Recognition of a GNAT family N-acetyltransferase by a minibinder

The target, a GNAT family N-acetyltransferase from an Alphaproteobacteria bacterium, has the sequence: MMATLIRRATADDAARIGAIARAAYAKYVSRIGREPAPMVADFAGHIAAEHVVVVKTAGVVDGYMVAWAETDAYFVDNIAVGPARQGRGLGRKLMAHAADEAKRRHLPAIRLYTNAAMTENLSMYAHMEFIETHRVVEKGFARVYMRWTVPAGEK

The starting design, a 70-residue minibinder, has the sequence: MGPINLHELTKDKSPKEKIEFFEERIKEAKADAKDSPVAAKMFLRDARIFEEAKERVLKGEDLKGLNLFA

The site centers on two target helices, one bearing R92, K93, M95, A96 and A99, the other M124, Y125, H127 and M128. Around them lie the strand residues I79, V81 and W148, the loop from R85 to G89, and E129. All structures and effects on binding described here are a model's estimates, plausible but never measured. Each candidate is built on the best design so far, called the reference, and every mutation is in the binder.

The first candidate is A39L/K41R. Binder A39 rests on target A96, and K41 grazes target E129. Judged against the reference, the variant's predicted hold on the target is far looser. L39 reaches target M95, A96, A99 and W148, and R41 forms a salt bridge with E129, but binder M42 loses target R92 and M95. The new contacts may come at a neighbor's expense, though neither mutation can be singled out.

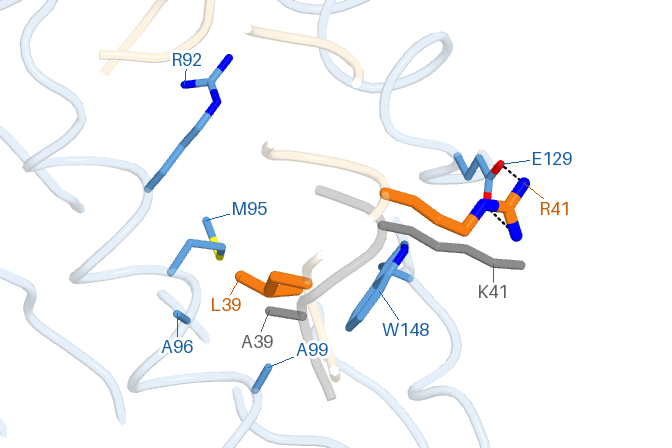
A39L/K41R beside target M95, A96, E129 and W148, with old side chains gray, new ones orange and target residues blue. Only one of the repeated predictions is pictured each time, with dashes for its possible hydrogen bonds; some don't hold up in repeat predictions, and the text doesn't count them.

In M1G/G2P/A39G, the outgoing methionine lies against target Y25, A80 and V81, the backbone of G2 hydrogen-bonds to target Y28, and A39 touches target A96. Recognition of the target is predicted to be poorer. G1 keeps only backbone bonds, now to target I79 and Y125; P2 leans on target A24, Y25 and Y28; and G39 makes little contact. The proline probably cannot repay the removal of two nonpolar side chains.

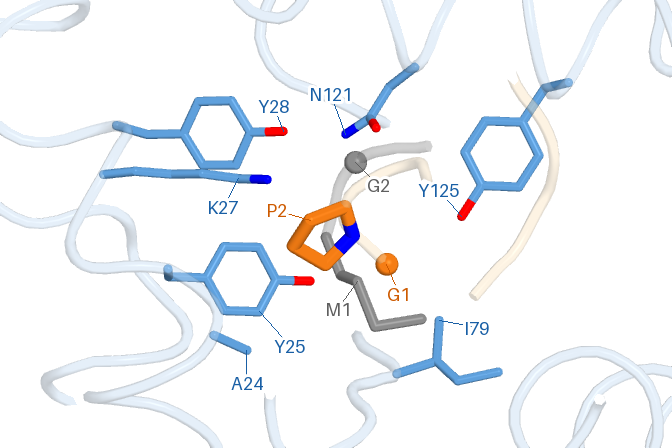
M1G/G2P with target Y25, Y28, I79 and Y125.

L9Y/D32E alters a leucine that brushes target Q86 and G87 and an aspartate paired with target K93. Relative to the reference, it makes the modelled interaction weaker. Y9 hydrogen-bonds to the backbone of target Q86, and E32 keeps the salt bridge, so the contacts leave the decline unexplained.

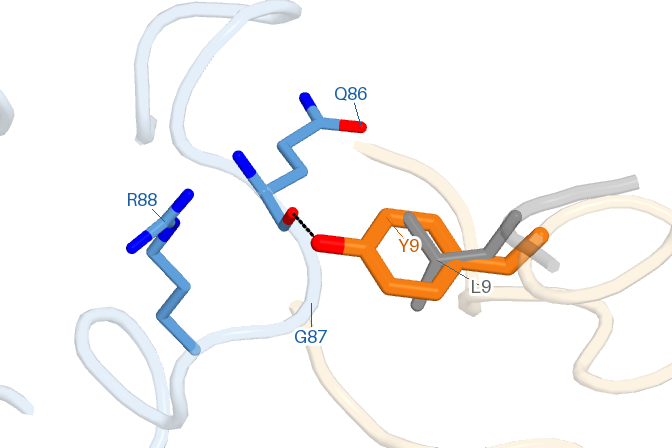
L9Y with target Q86, G87 and R88.

A39G/F43Y changes the alanine on target A96 and a phenylalanine lying across target R92, K93 and A96. Carrying it, the binder is expected to interact more weakly than the reference. Y43 keeps the same partners with no new hydrogen bond, while G39 loses its packing. An unpaired hydroxyl or the missing methyl could account for the loss.

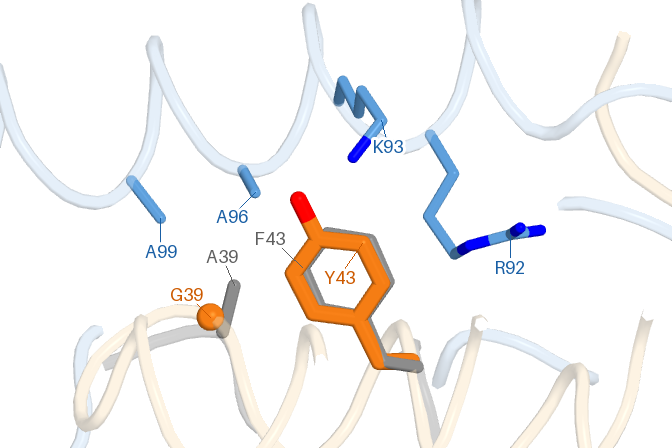
F43Y/A39G with target R92, K93, A96 and A99.

M1L/D32E replaces the methionine on target Y25, A80 and V81 and the aspartate paired with target K93. Due to these mutations, the computed interaction is undermined. E32 again keeps its bridge, but L1 shifts to target I79 and A80, and binder G2 loses its bond to target Y28. Branched leucine may seat the chain end less well, although D32E could share the cost.

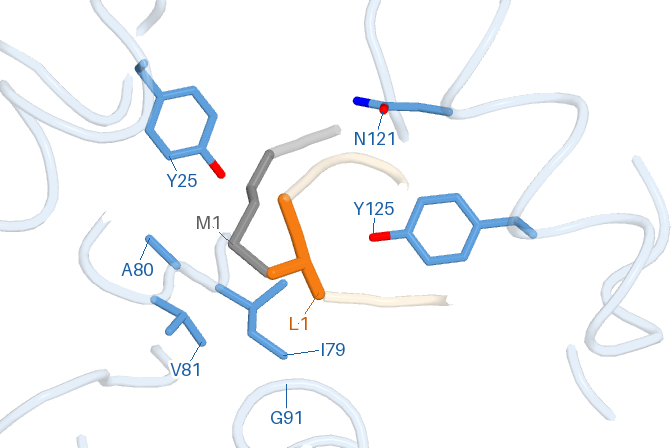
M1L with target Y25, I79, A80 and V81.

F43Y/D46K alters two neighbors of target R92: the ring that lies on it and the aspartate that forms a salt bridge with it. The predicted hold is far looser than that of the reference, and the model cannot place the binder with confidence. No contacts can be trusted, but a lysine facing R92 would plausibly turn attraction into repulsion.

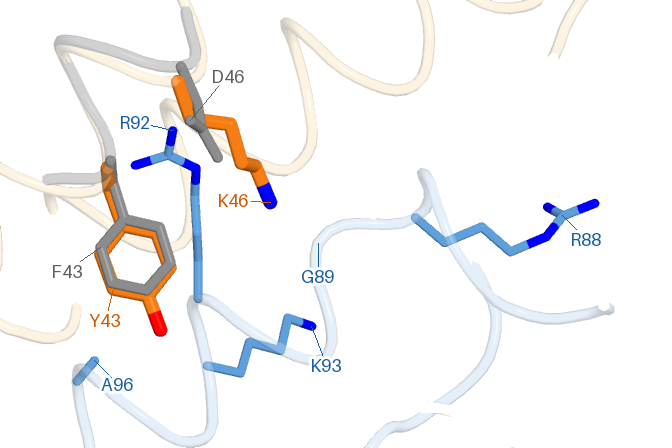
F43Y/D46K with target R88, R92, K93 and A96.

Next is V38A/L68I/F69L. V38 touches target A99 and K103, L68 skims target M124, and F69 nestles among target I79, G91, R92, M95, M124, Y125 and M128. Modelled recognition is poorer in this variant. A38 makes only glancing contacts, I68 stays peripheral, and L69 no longer reaches target I79 or R92. Shrinking two packed side chains together may give up too much surface.

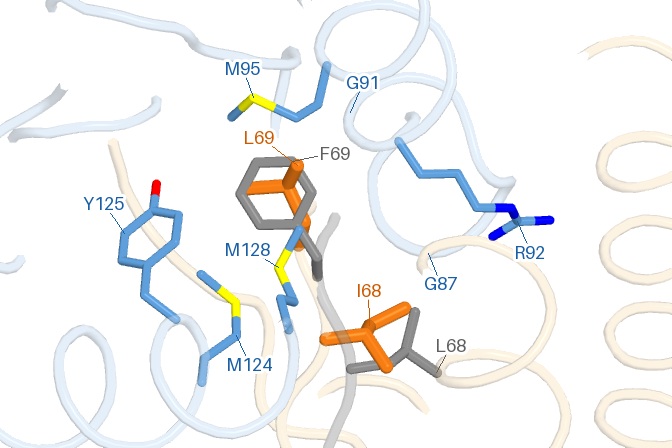
F69L/L68I with target G91, R92, M95, M124 and M128.

R25Q/L68V changes an arginine close to target R88 and the leucine at the edge of target M124. Relative to the reference, it makes the predicted interaction stronger. Neither new side chain makes much contact, but binder F21 now lies on target R88 and D32 gains a salt bridge with target R92. Relief of charge repulsion is a likely reason, though L68V may contribute and binder K13 now approaches R88. This candidate becomes the reference.

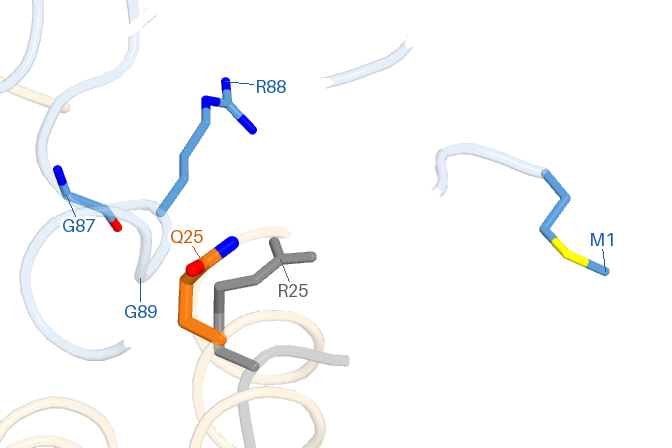
R25Q with target G87, R88 and G89.

A39L is then tried alone, on the alanine that touches target A96. Carrying it, the binder is expected to interact more strongly than the reference. L39 spans target M95, A96, A99 and W148, apparently covering a nonpolar patch too wide for alanine, even as binder S36 loses its hydrogen bond to target D100. The first candidate's loss may therefore reflect K41R or the earlier background. A39L is kept.

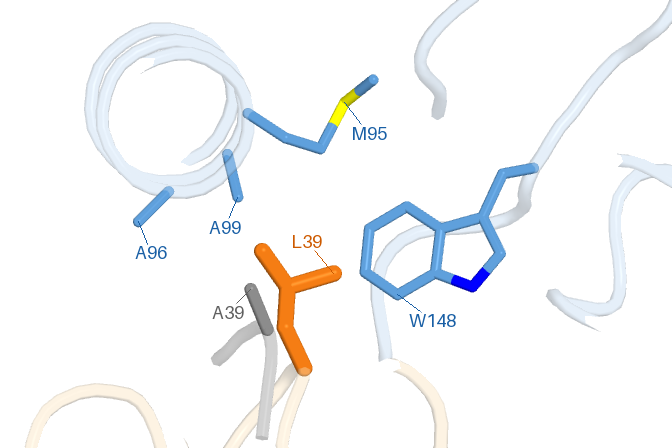
A39L with target M95, A96, A99 and W148.

In V38L/M42Y, the outgoing valine now sits on target W148 and P151, and the methionine on target M128. Due to this pair, the computed interaction is reinforced. L38 reaches target A99, K103 and P151. Y42 lies against target M128, E129 and W148, hydrogen-bonding to the backbone of M128 and to the other two residues. Tyrosine seems suited to a spot that offers both nonpolar surface and polar partners, and leucine may help too. Both are carried forward.

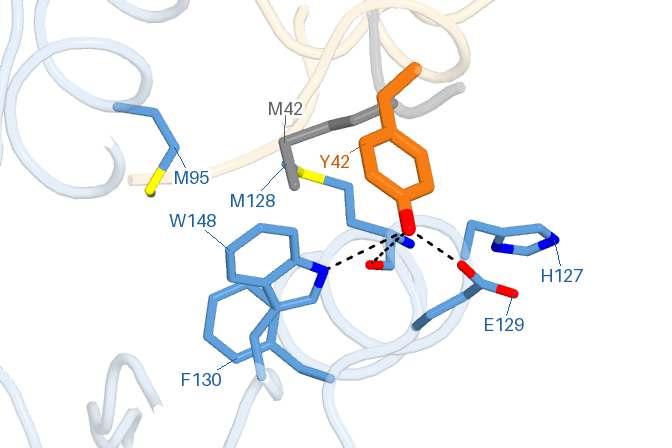
M42Y with target M128, E129 and W148.

R45K/F69R changes an arginine that now only grazes target H127 and the ring enclosed by target G91, R92, M95, M124 and M128. Judged against the reference, the predicted hold is far looser. K45 remains marginal, while R69 packs only with target M124 and M128. A positive charge in a methionine-lined pocket beside target R92 is the likely liability.

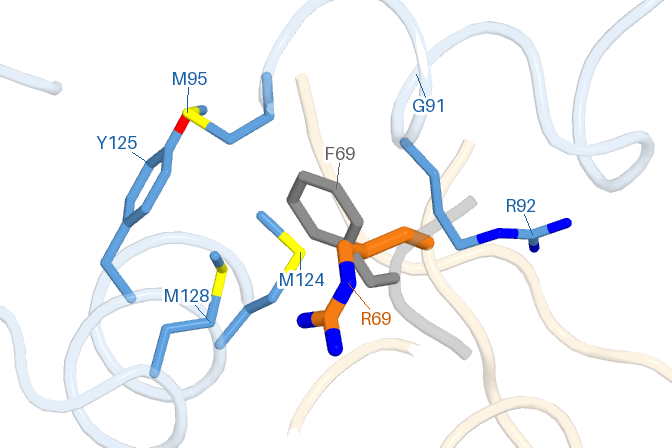
F69R with target R92, M95, M124 and M128.

G2K/Y42F alters a glycine lightly touching target Y28, N121 and M124, and the tyrosine bonded to target M128, E129 and W148. Recognition is predicted to be much poorer. F42 retains only its packing with M128, and K2 lies on target Y28, close to the like charge of target K27. The missing hydroxyl and the added repulsion may both matter.

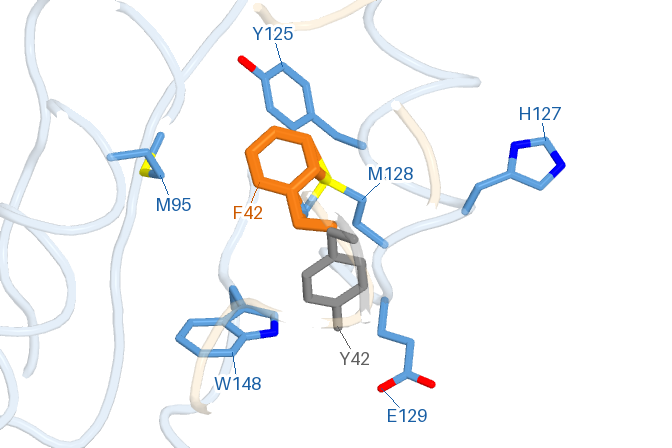
Y42F with target M128, E129 and W148.

I4V/S36T/F69L changes an isoleucine on target Q86 and G87, a serine just short of packing with target A96, and the phenylalanine in the pocket. Relative to the reference, it makes the modelled interaction stronger. V4 keeps target Q86, T36 packs against A96, and L69 touches target R92, M124 and M128. Binder M1 now reaches target M95, perhaps using room the ring has vacated. Since F69L also appeared in a weaker candidate, its value may depend on its companions. All three mutations enter the reference.

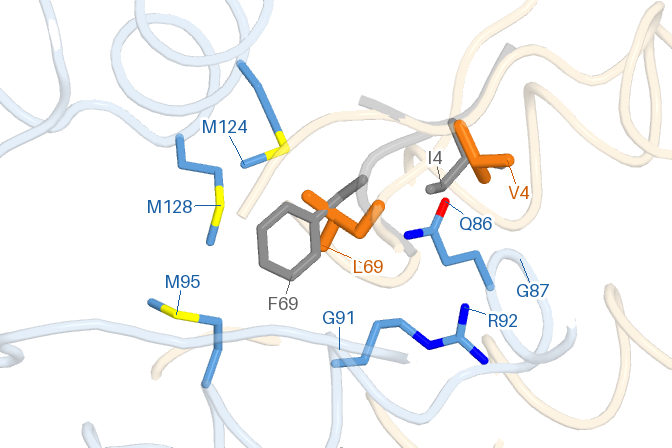
F69L/I4V with target Q86, R92, M95, M124 and M128.

R45K is tried alone, on an arginine that rests against target H127 in this reference. Carrying it, the binder forms a predicted interaction that roughly matches that of the reference. K45 scarcely reaches the histidine, suggesting that this contact contributes little and that F69R drove the earlier loss. The reference keeps R45.

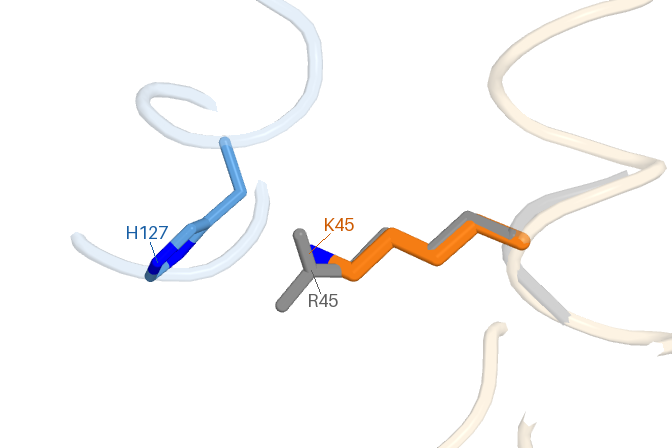
R45K with target H127.

In M1G/K41R/A70D, the outgoing methionine lies among target I79, G91 and M95, K41 pairs with target E129, and A70 touches target V81 and Q86, with a backbone bond to G87. Due to these mutations, the computed interaction is severely undermined. R41 keeps the salt bridge and D70 hydrogen-bonds to the target backbone at G87, R88 and G91, but G1 makes only backbone bonds. The added polar contacts apparently do not offset the lost packing.

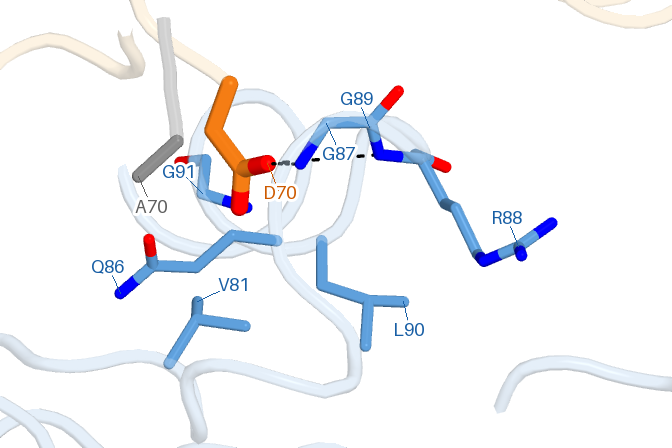
A70D with target Q86, G87, R88 and G91.

M1G alone removes the same side chain from target I79, G91 and M95. Judged against the reference, the predicted hold is far looser. G1 has just a backbone bond to target I79, and binder A70 loses target Q86. The methionine appears to be a nonpolar anchor. Its removal could by itself explain the preceding result, which leaves K41R and A70D unresolved.

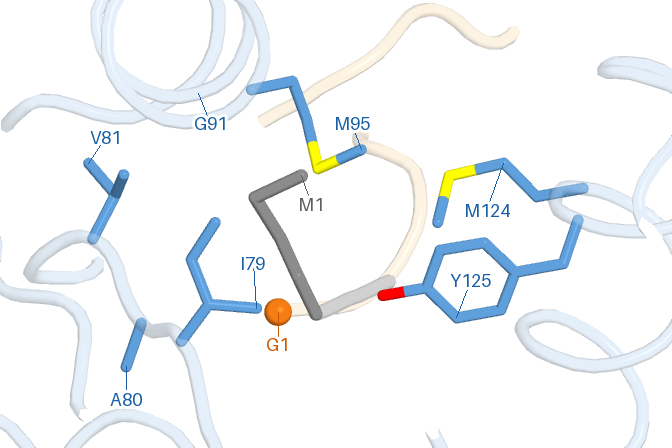
M1G with target I79, G91, M95 and Y125.

The best design overall carries I4V/R25Q/S36T/V38L/A39L/M42Y/L68V/F69L. Its interface is modelled with confidence, and it is predicted to bind far better than the starting design. Its sequence is: MGPVNLHELTKDKSPKEKIEFFEEQIKEAKADAKDTPLLAKYFLRDARIFEEAKERVLKGEDLKGLNVLA

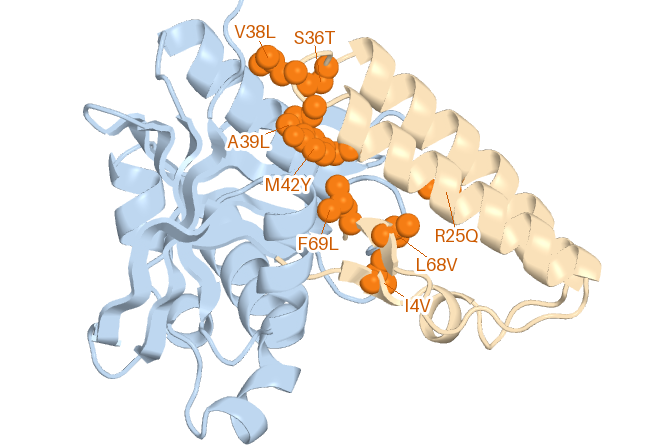
The final complex, with the target pale blue, the binder pale orange and side chains that differ from the start as orange spheres.

The predictions favor a binder that covers the nonpolar surface around target M95 from several sides. Methionine at binder position 1 reaches target I79, G91 and M95, and leucine at 39 covers M95, A99 and W148; these are the two preferences shown by single mutations. Evidence from combined mutations supports a nonpolar residue at 69 against target M124 and M128, leucine at 38 near target A99 and P151, phenylalanine at 43 on target R92 and A96, and tyrosine at 42, whose hydroxyl finds partners around target E129 and W148.

Around this core, the predictions favor aspartates at binder positions 32 and 46 facing the basic patch of target R92 and K93, and a neutral residue at 25 near target R88. Position 45 accepts arginine or lysine. Glycine at position 1 is best avoided, as, less certainly, are glycine at 39, loss of the hydroxyl at 42, and positive charge at 2, 46 or 69.